# Designing an antibody against a Neobacillus cupin protein

The target is a cupin domain-containing protein from Neobacillus: MTAVPLLFLPGQKLPAHKHPGAEVYLFVVSGNGTMIIDGKETEVTETDVIHTSDEEELSFANTSSDRVSLYVVLNKLSNKKI

The starting antibody Fv, numbered sequentially along each chain, is: VH: QVQLQESGPGLVKPSETLSLTCTVSGGSISDSNLEWGWIRQPPGKGLEWIGSIHYGGSTYYNPSLKSRVTISVDTSKNQFSLKMNSMTAADTAVYYCAREGTTSIFGGFPIPLGAFDYWGQGTLVTVSS VL: QSALTQPPSVSGAPGQRVAISCTGSSANIGSFTYIHWYQQLPRTAPKLLIYGDNKRASGVPDRFSGSQSGTSASLVITGLQPEDEADYFCQSTDIRLDADVFGTGTKVTVL

Predicted complex (target, then binder):
């Protein structure tokens, strides 16, 4: 399991991508922004937890005028897909 | 090759307003991955963060100074500025401008870490009658 | 605003190991923030030494290392050299105040 704190400045984005072989848990530690999972937008705020499977495409945008702090946990899956 | 240079008066009278400008060269102040800060150091003492600004105008201030500090940006001149009202002898310090923007890679993307990686040389501001 | 707490001074002979602590709260040192370290030689601007808890800035020798545990961080200098005599500051971002915070500073003396 890998865990990383991320700080997003106003207007910063985590571009759309997948994590093959891993599921992702994103904890919104402070601030608010827009989470996009397989094209579906969700507004997220402090205390929210977002989960994605290894097949879902994830992006995030700090659409606010303040900093956003996320804590991201990647949990590697034991199986591999062909 | 990014360089920061403070400019402004070295002497300020008590109760007057300090006005300093930081000129940035070798890089753009309009980079969305960066913030720009003011830090001061009284002679023989430690560093105190005054505040930071993102080029779009979002500002962050030291809560103990917030009531008398304004930081602004002029993207056309590639500059950012500090105004501090009601100066006292306790505000005598070397004033630094600095870039806040070291990055780490996450999933192939640079994410800022909040470190001050380039500093100006500093300018001494003395508050004296 | 609260400063991060550092010892006022530490000392060591050339070749020895010294450690500088940096202590804060869960809002400014811990799993949700990064700790950075600066070296300040006399009459000069601070210089970034360690960033992101444990990454060395360009040109910094590997005898400098950083770590973080709980609400404390540590800068370690092994193989202490005369040129390491300087002031050292930690810094983080307090995520509740949305504010940068410097440590109180530590003077390293080489005996």
């Amino acid at each position: 399991m890998t865990a990383v704190p991320l700080l997003f400045l106003p207007g910063q984005k985590l571009p759309a991508h997948k994590h093959p072989g891993a599921e992702v848990y994103l904890f919104v530690v402070s601030g608010n922004g827009t989470m996009i999972i397989d094209g579906k937008e969700t507004e997220v705020t402090e205390t929210d937890v977002i989960h994605t499977s290894d097949e879902e495409e994830l992006s995030f945008a700090n659409t606010s005028s303040d900093r956003v702090s996320l804590y991201v946990v990647l949990n590697k899956l034991s199986n591999k897909k062909i | 090759q990014v360089q920061l240079q403070e400019s402004g008066p070295g002497l300020v009278k008590p109760s007057e307003t300090l006005s300093l400008t930081c000129t940035v060269s070798g890089g753009s102040i309009s980079d969305s991955n960066l913030e720009w800060g003011w830090i001061r150091q009284p002679p023989g003492k430690g560093l105190e963060w005054i505040g930071s600004i993102h080029y779009g105008g979002s500002t962050y201030y030291n809560p103990s100074l917030k009531s008398r500090v304004t930081i602004s940006v002029d993207t056309s001149k590639n500059q950012f500025s500090l105004k501090m009202n009601s100066m006292t002898a306790a505000d005598t310090a070397v004033y630094y401008c600095a870039r806040e923007g070291t990055t780490s890679i996450f999933g192939g993307f640079p994410i800022p870490l909040g470190a001050f990686d380039y500093w100006g040389q500093g300018t001494l501001v003395t508050v004296s009658s | 605003q609260s400063a991060l707490t550092q010892p006022p001074s530490v000392s060591g002979a050339p070749g020895q190991r010294v450690a500088i602590s940096c202590t804060g709260s869960s809002a400014n040192i811990g799993s949700f923030t990064y700790i950075h370290w600066y070296q300040q030689l006399p009459r000069t601007a601070p210089k970034l030494l360690i960033y992101g808890d444990n990454k060395r800035a360009s040109g910094v020798p590997d005898r400098f290392s950083g770590s973080q545990s709980g609400t404390s961080a540590s800068l370690v200098i092994t193989g202490l050299q005369p040129e390491d005599e300087a002031d050292y500051f930690c810094q983080s971002t307090d995520i509740r105040l949305d504010a940068d915070v410097f440590g109180t500073g530590t003077k390293v003396t080489v005996l």

Every structure and binding effect described here is a computer prediction, not a measurement.

## The light-chain loops and heavy-chain 105

The first variant changes light-chain Ser31 to Pro and Ile95 to Thr. Ser31, in CDR-L1, rests against the target's Tyr71, while Ile95, in CDR-L3, grazes its Val29, Ser30 and Ser69. The variant's predicted affinity decreases. It has no reliable docked structure, and either proline's rigidity or the smaller, more polar threonine could be responsible.

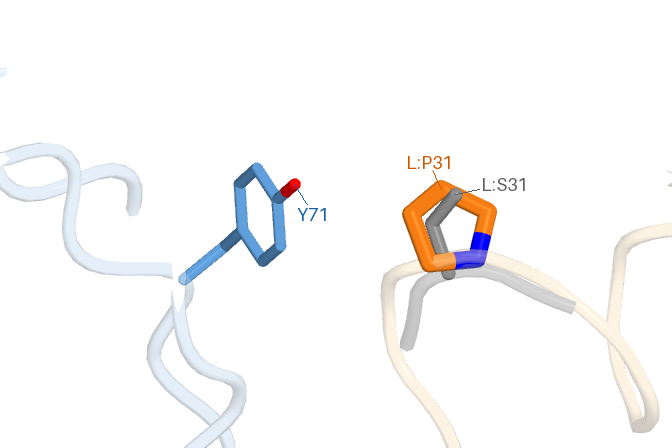
Light-chain Ser31 to Pro beside the target's Tyr71, with the old side chain gray, the new one orange and target residues blue. Throughout, dashed lines are the polar contacts of just the one model drawn; only those that persist from model to model count as bonds in the text.

Heavy-chain Ile105 to Lys alters a CDR-H3 residue that has no consistent contact with the target. Set against the starting design, this variant is a weaker predicted binder. Its placement is uncertain, and contacts offer no explanation.

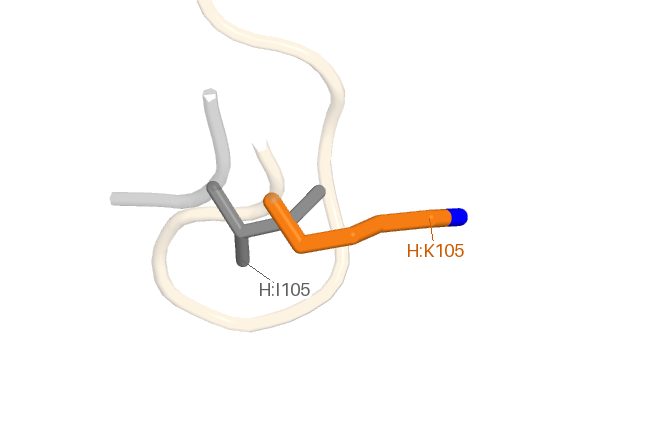
Heavy-chain Ile105 to Lys, overlaid on the earlier design's pose, with no target residue near enough to draw.

Light-chain Thr93, in CDR-L3, just reaches the target's Arg67. For Thr93 to Leu, the predicted call is better, and this variant becomes the current lead. Leucine brushes the target's Leu7 as well as Arg67, and heavy-chain Ser58 gains a backbone-to-backbone hydrogen bond with the target's Ser65. A longer nonpolar side chain may suit the space near Leu7, though the contact is light.

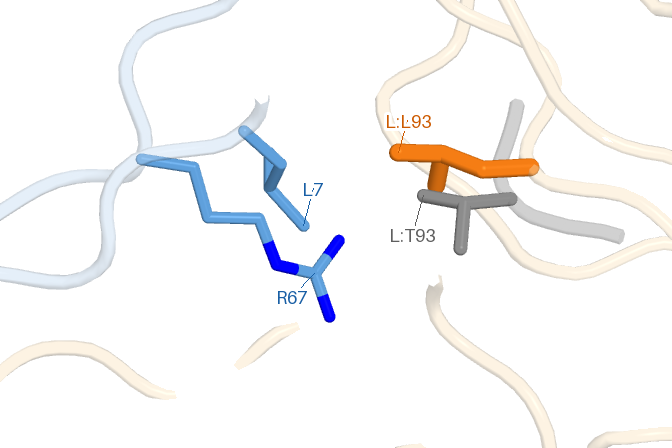
Light-chain Thr93 to Leu, with the target's Leu7 and Arg67.

## CDR-H3 and the target's hydrophobic strands

Heavy-chain Phe106 to Tyr comes paired with heavy-chain Pro110 to Ser. Phe106 lies against the target's Val4, Leu6, Leu14 and Leu74, while Pro110 makes no lasting contact. Predicted affinity increases, and both mutations join the lead.

Tyrosine keeps Val4, Leu6 and Leu14 and adds a hydrogen bond to the target's His19, while serine skims its Gln12. Heavy-chain Phe109 trades the target's Pro15 for Phe8, Gln12 and Lys13, and heavy-chain Ile111 loses Phe8. The new bond and the resettled loop could both help, but this variant cannot separate them.

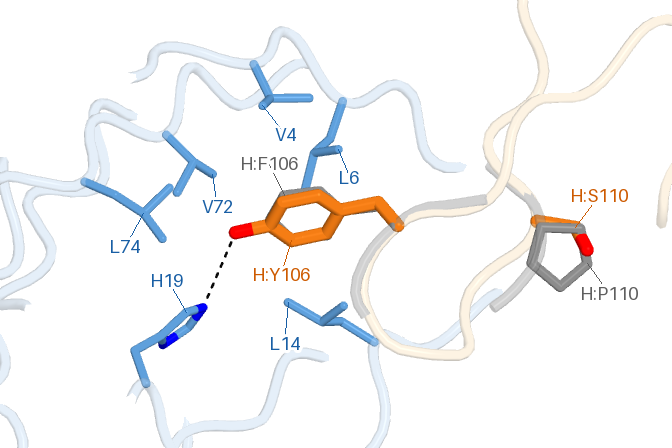
Heavy-chain Phe106 to Tyr and Pro110 to Ser, with the target's Val4, Leu6, Leu14, His19, Val72 and Leu74.

Heavy-chain Pro112 nestles against the target's Leu7, Leu9 and Gln12. The Pro112 to Leu variant, compared with the current lead, is a much weaker predicted binder. Leucine keeps Leu7 and Leu9, but it and heavy-chain Phe109 both lose Gln12, and heavy-chain Tyr106 loses the target's Leu6 and Leu14. Such distant effects suggest that proline holds the loop in shape.

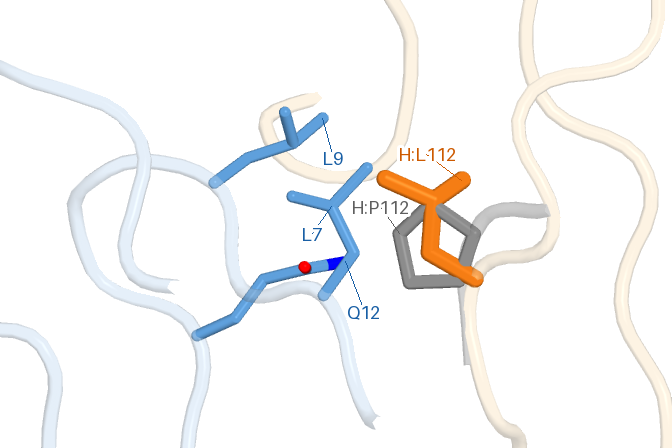
Heavy-chain Pro112 to Leu, with the target's Leu7, Leu9 and Gln12.

## Around the target's Arg67

Heavy-chain Glu35, in CDR-H1, forms a salt bridge with the target's Arg67 and touches its Leu9. For Glu35 to Trp, the predicted call is far worse, and no dependable complex emerges. Tryptophan probably costs twice, removing the arginine's charge partner and crowding the site with a large ring.

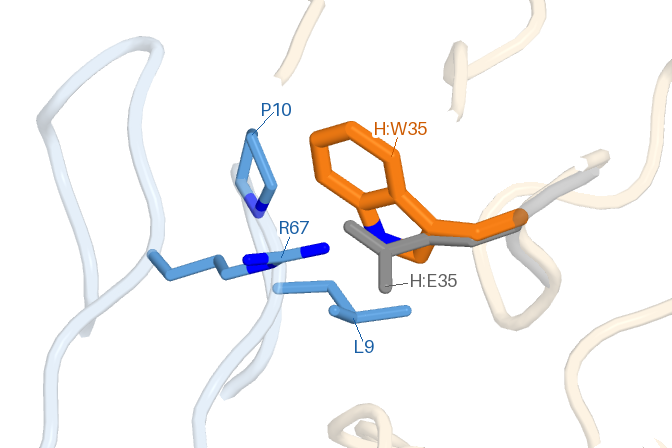
Heavy-chain Glu35 to Trp, overlaid on the earlier design's pose, with the target's Leu9, Pro10 and Arg67.

Another variant combines heavy-chain Tyr60 to Arg with heavy-chain Tyr106 to Leu. Tyr60, in CDR-H2, leans on the target's Arg67 and hydrogen-bonds to its backbone. Tyr106 covers the target's Val4, Leu6 and Leu14 and bonds to His19. Predicted affinity drops sharply, and the binding geometry is unclear. The new arginine may repel Arg67, and leucine cannot bond to His19, so either mutation could be at fault.

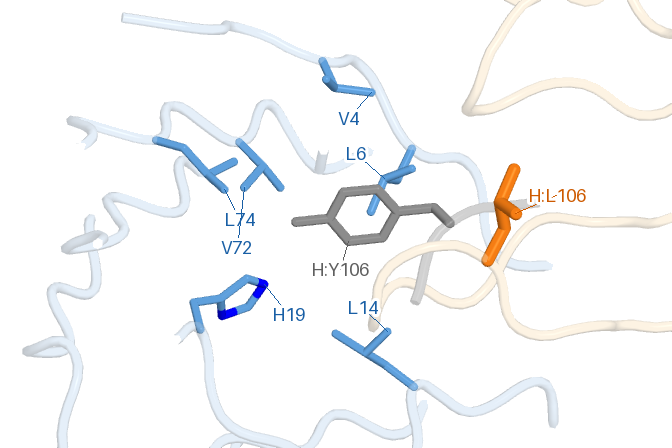
Heavy-chain Tyr106 to Leu, with the target's Val4, Leu6, Leu14, His19, Val72 and Leu74.

## The target's Pro5 to Pro15 stretch

Heavy-chain Ile111, which contacts the target's Leu6, changes to Trp, and light-chain Thr33, which grazes its Pro5, changes to Asp. Against the current lead, this variant is expected to bind much more weakly.

Both new residues keep those contacts. Heavy-chain Phe109, however, slips from the target's Gln12 and Lys13 toward Pro15. Light-chain Ser31 loses the target's Tyr71, while light-chain Ile95 gains Val29. Tryptophan's bulk or a charge beside nonpolar Pro5 might cause this shift.

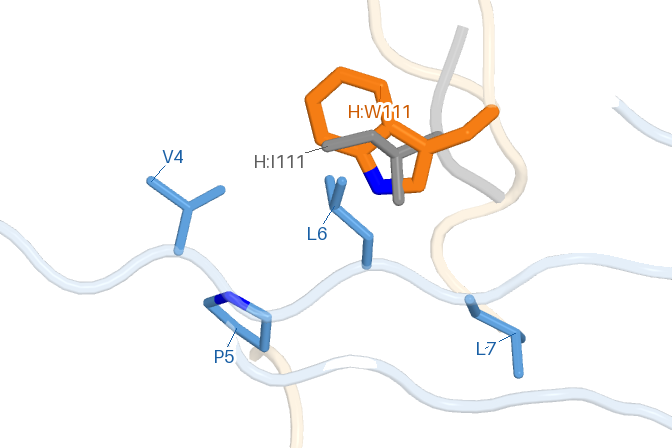
Heavy-chain Ile111 to Trp, with the target's Val4, Pro5, Leu6 and Leu7.

Heavy-chain Gly57, in CDR-H2, sits lightly against the target's Pro10 and Ser65. Gly57 to Ile is predicted to be worse. Isoleucine adds no firm contact. Light-chain Leu93 moves against the target's Arg67, but heavy-chain Tyr60 loses its bond to that residue's backbone, and light-chain Asp98 ends up near the target's like-charged Asp66. The loop may need glycine's small size or backbone freedom.

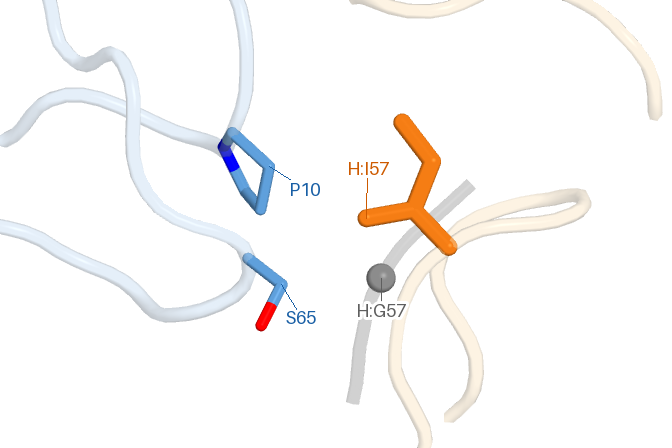
Heavy-chain Gly57 to Ile, with the target's Pro10 and Ser65.

Heavy-chain Gly57 to Trp alters the same spot, together with heavy-chain Phe109 to Val. Phe109 spans the target's Phe8, Gln12, Lys13 and Leu14. Computed affinity falls steeply, with no trustworthy arrangement of the complex. Tryptophan may overfill one site, valine may underfill the other, or both.

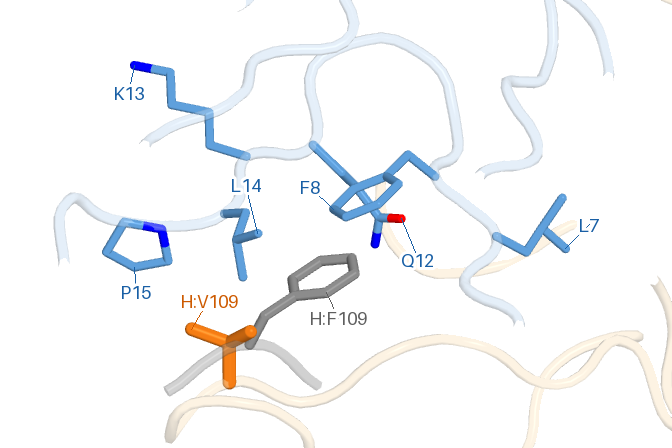
Heavy-chain Phe109 to Val, with the target's Leu7, Phe8, Gln12, Lys13, Leu14 and Pro15.

Heavy-chain Phe109 to Met changes that same ring on its own. Relative to the current lead, the variant is a weaker predicted binder. Methionine keeps all of phenylalanine's partners and adds the target's Pro15, so the contacts alone don't explain the loss. A flat, rigid ring may fit this surface more snugly than a flexible chain.

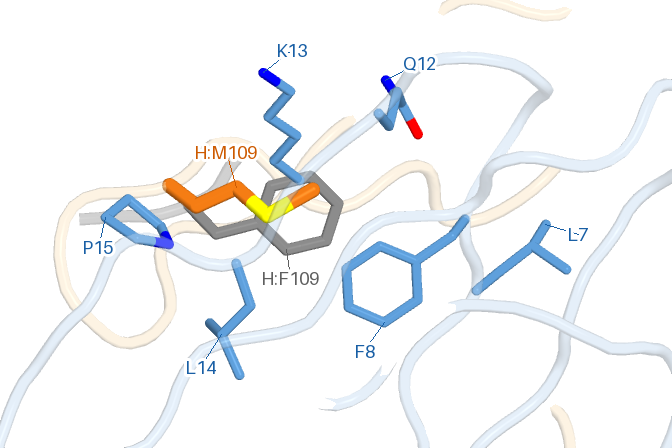
Heavy-chain Phe109 to Met, with the target's Leu7, Phe8, Gln12, Lys13, Leu14 and Pro15.

Heavy-chain Ile111 to Tyr arrives with light-chain Ile95 to Leu. The first isoleucine touches the target's Leu6, and the second only brushes its Val29, Ser30 and Ser69. The predicted call is better, and both mutations carry forward.

Tyrosine stays on Leu6, while leucine settles firmly against Val29 and Ser69. Heavy-chain Tyr106 regains the target's Leu74, though heavy-chain Pro112 loses Gln12. Leucine's different branching may improve the fit, but the credit cannot be assigned to either mutation alone.

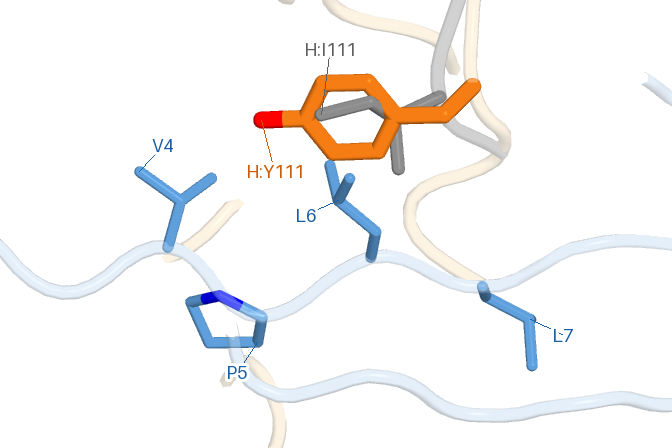
Heavy-chain Ile111 to Tyr, with the target's Val4, Pro5, Leu6 and Leu7.

## The tip of CDR-H3

Heavy-chain Tyr106 now contacts the target's Val4, Leu6, Leu14 and Leu74 and bonds to His19. With Tyr106 back to Phe, predicted affinity decreases. Phenylalanine keeps the hydrophobic contacts and even adds the target's Val72, but loses the hydrogen bond. Since only a hydroxyl is removed, that bond probably matters.

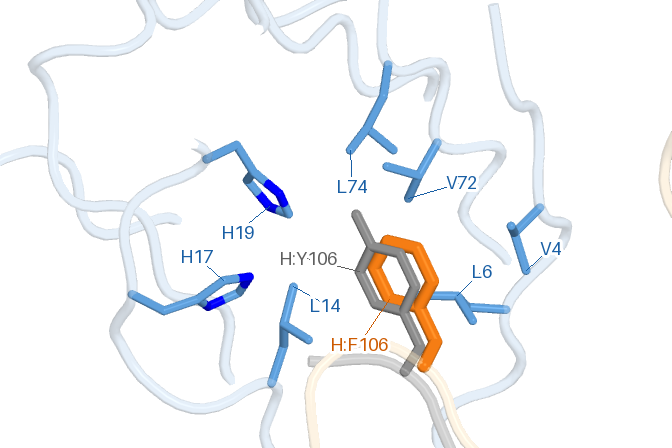
Heavy-chain Tyr106 to Phe, with the target's Val4, Leu6, Leu14, His17, His19, Val72 and Leu74.

Heavy-chain Tyr106 to Leu, this time alone, replaces both ring and hydroxyl. Set against the current lead, it is a far weaker predicted binder. Leucine reaches only the target's Leu6, and heavy-chain Phe109 loses the target's Gln12. Hydrophobicity alone seems insufficient: the site favors an aromatic ring's reach, ideally with a polar tip.

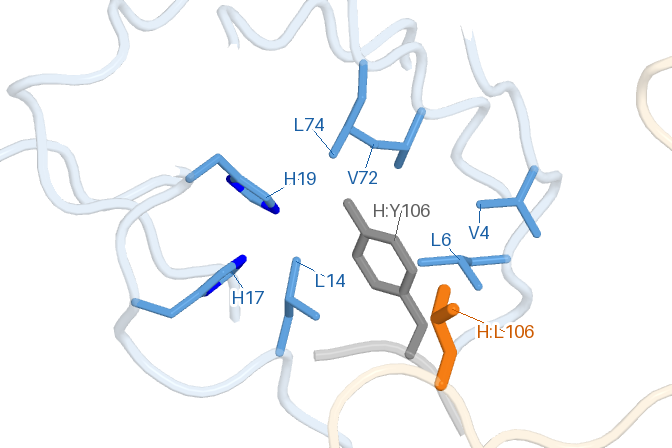
Heavy-chain Tyr106 to Leu, with the target's Val4, Leu6, Leu14, His17, His19, Val72 and Leu74.

Heavy-chain Ser110 makes only glancing contact with the target's Gln12. For Ser110 to Gly, the computed call is much worse. The glancing contact remains, but heavy-chain Tyr106 loses the target's Leu74 and heavy-chain Phe109 picks up Pro15. These modest shifts hardly explain so large a drop; glycine may leave the loop too flexible.

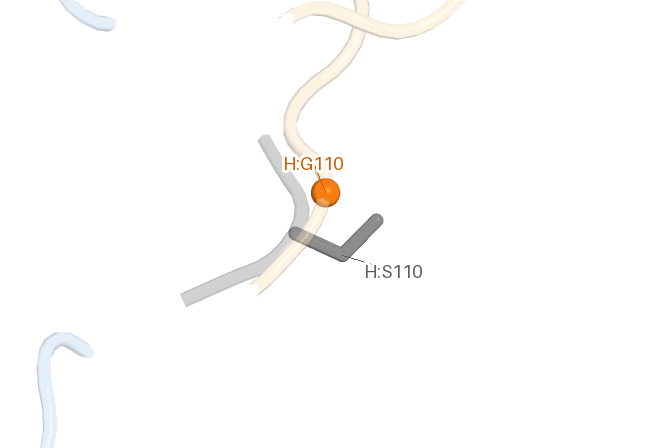
Heavy-chain Ser110 to Gly, with no target residue near enough to draw.

Heavy-chain Gly108 to Ser changes a residue that skims the target's Pro15. Predicted affinity decreases greatly. Serine has no stable target contact, and the only gain is light-chain Leu93 meeting the target's Arg67. Contacts say little here, but the turn may require a backbone shape that glycine adopts most easily.

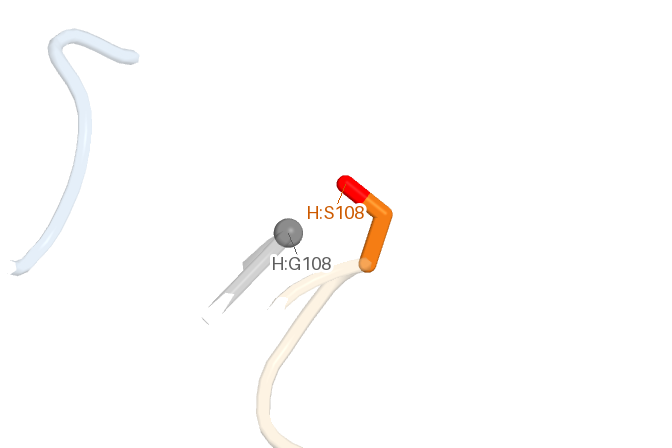
Heavy-chain Gly108 to Ser, with no target residue near enough to draw.

Next door, heavy-chain Gly107 lightly touches the target's Leu14 and Pro15. The Gly107 to Tyr variant is a stronger predicted binder than the current lead and replaces it. The new ring lies against the target's His17 and His19, and light-chain Leu93 firms up against the target's Leu7. Tyrosine probably helps by covering histidine surface that glycine cannot reach.

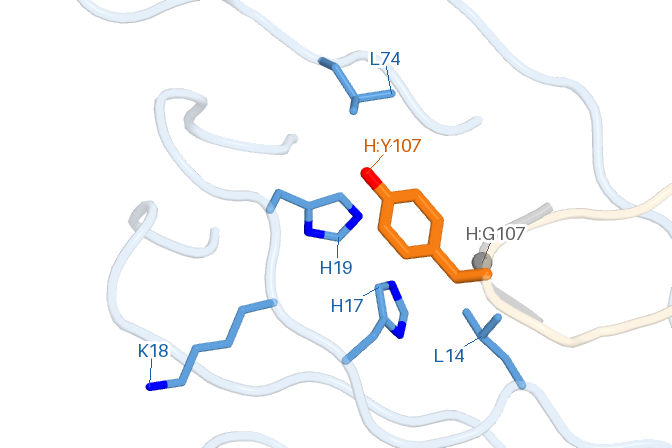
Heavy-chain Gly107 to Tyr, with the target's Leu14, His17, Lys18, His19 and Leu74.

## CDR-H2 and the target's Ser65

Heavy-chain Ser58 hydrogen-bonds to the backbone of the target's Ser65. For Ser58 to Leu, the predicted call is far worse. Leucine presses against the target's Pro10 and Ser65, but the bond is gone. Light-chain Leu95 also loses the target's Val29, while light-chain Ser31 regains Tyr71. Nonpolar contact is apparently a poor substitute for this small polar anchor.

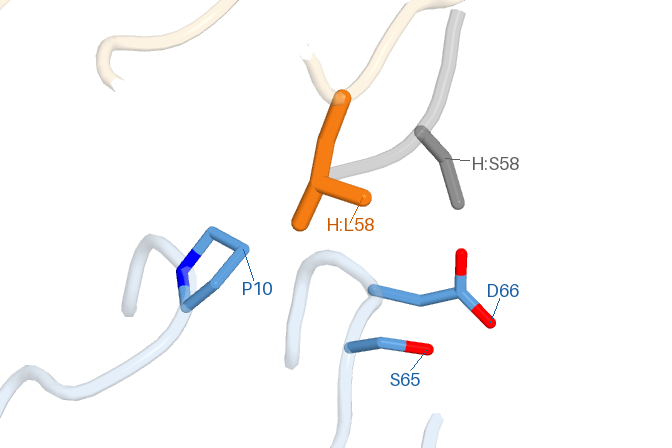
Heavy-chain Ser58 to Leu, with the target's Pro10, Ser65 and Asp66.

## What this target wants

The best design carries heavy-chain Tyr106, Tyr107, Ser110 and Tyr111 with light-chain Leu93 and Leu95. It is predicted to bind far better than the starting antibody, with a confidently modelled interface.

Its sequence is: VH: QVQLQESGPGLVKPSETLSLTCTVSGGSISDSNLEWGWIRQPPGKGLEWIGSIHYGGSTYYNPSLKSRVTISVDTSKNQFSLKMNSMTAADTAVYYCAREGTTSIYYGFSYPLGAFDYWGQGTLVTVSS VL: QSALTQPPSVSGAPGQRVAISCTGSSANIGSFTYIHWYQQLPRTAPKLLIYGDNKRASGVPDRFSGSQSGTSASLVITGLQPEDEADYFCQSLDLRLDADVFGTGTKVTVL

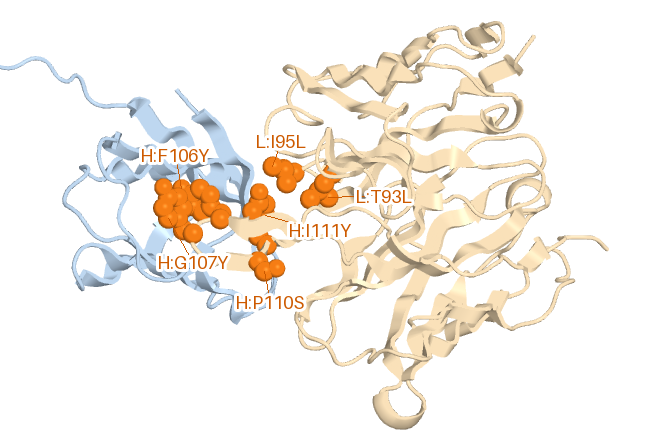
The whole final complex, with the target pale blue, the antibody pale orange and side chains that differ from the start as orange spheres.

The predictions favor an aromatic CDR-H3. Heavy-chain Tyr106 covers the target's Val4, Leu6 and Leu14 while bonding to His19, heavy-chain Tyr107 meets His17 and His19, and heavy-chain Phe109 spans Phe8 and Gln12 to Leu14. Heavy-chain Tyr111 touches the target's Leu6, though its own contribution is untested. Heavy-chain Gly108, Ser110 and Pro112 appear to maintain the shape that presents these rings.

Around the target's Ser65 to Arg67 loop, the predictions favor acidic and hydrogen-bonding partners: heavy-chain Glu35 and light-chain Asp98 for salt bridges, and heavy-chain Ser58 and Tyr60 for backbone bonds. Nonpolar residues suit the neighboring strands, with light-chain Leu93 on the target's Leu7, light-chain Leu95 on Val29 and Ser69, and light-chain Phe32 on Val29 and Tyr71.

They disfavor non-aromatic replacements at heavy-chain 106 and 109, bulk at heavy-chain 35, 57 and 58, and lysine at heavy-chain 105. A residue that hardly touches the target is not necessarily free to change: heavy-chain Gly107 gains from a ring, while its neighbor Gly108 does not tolerate even serine.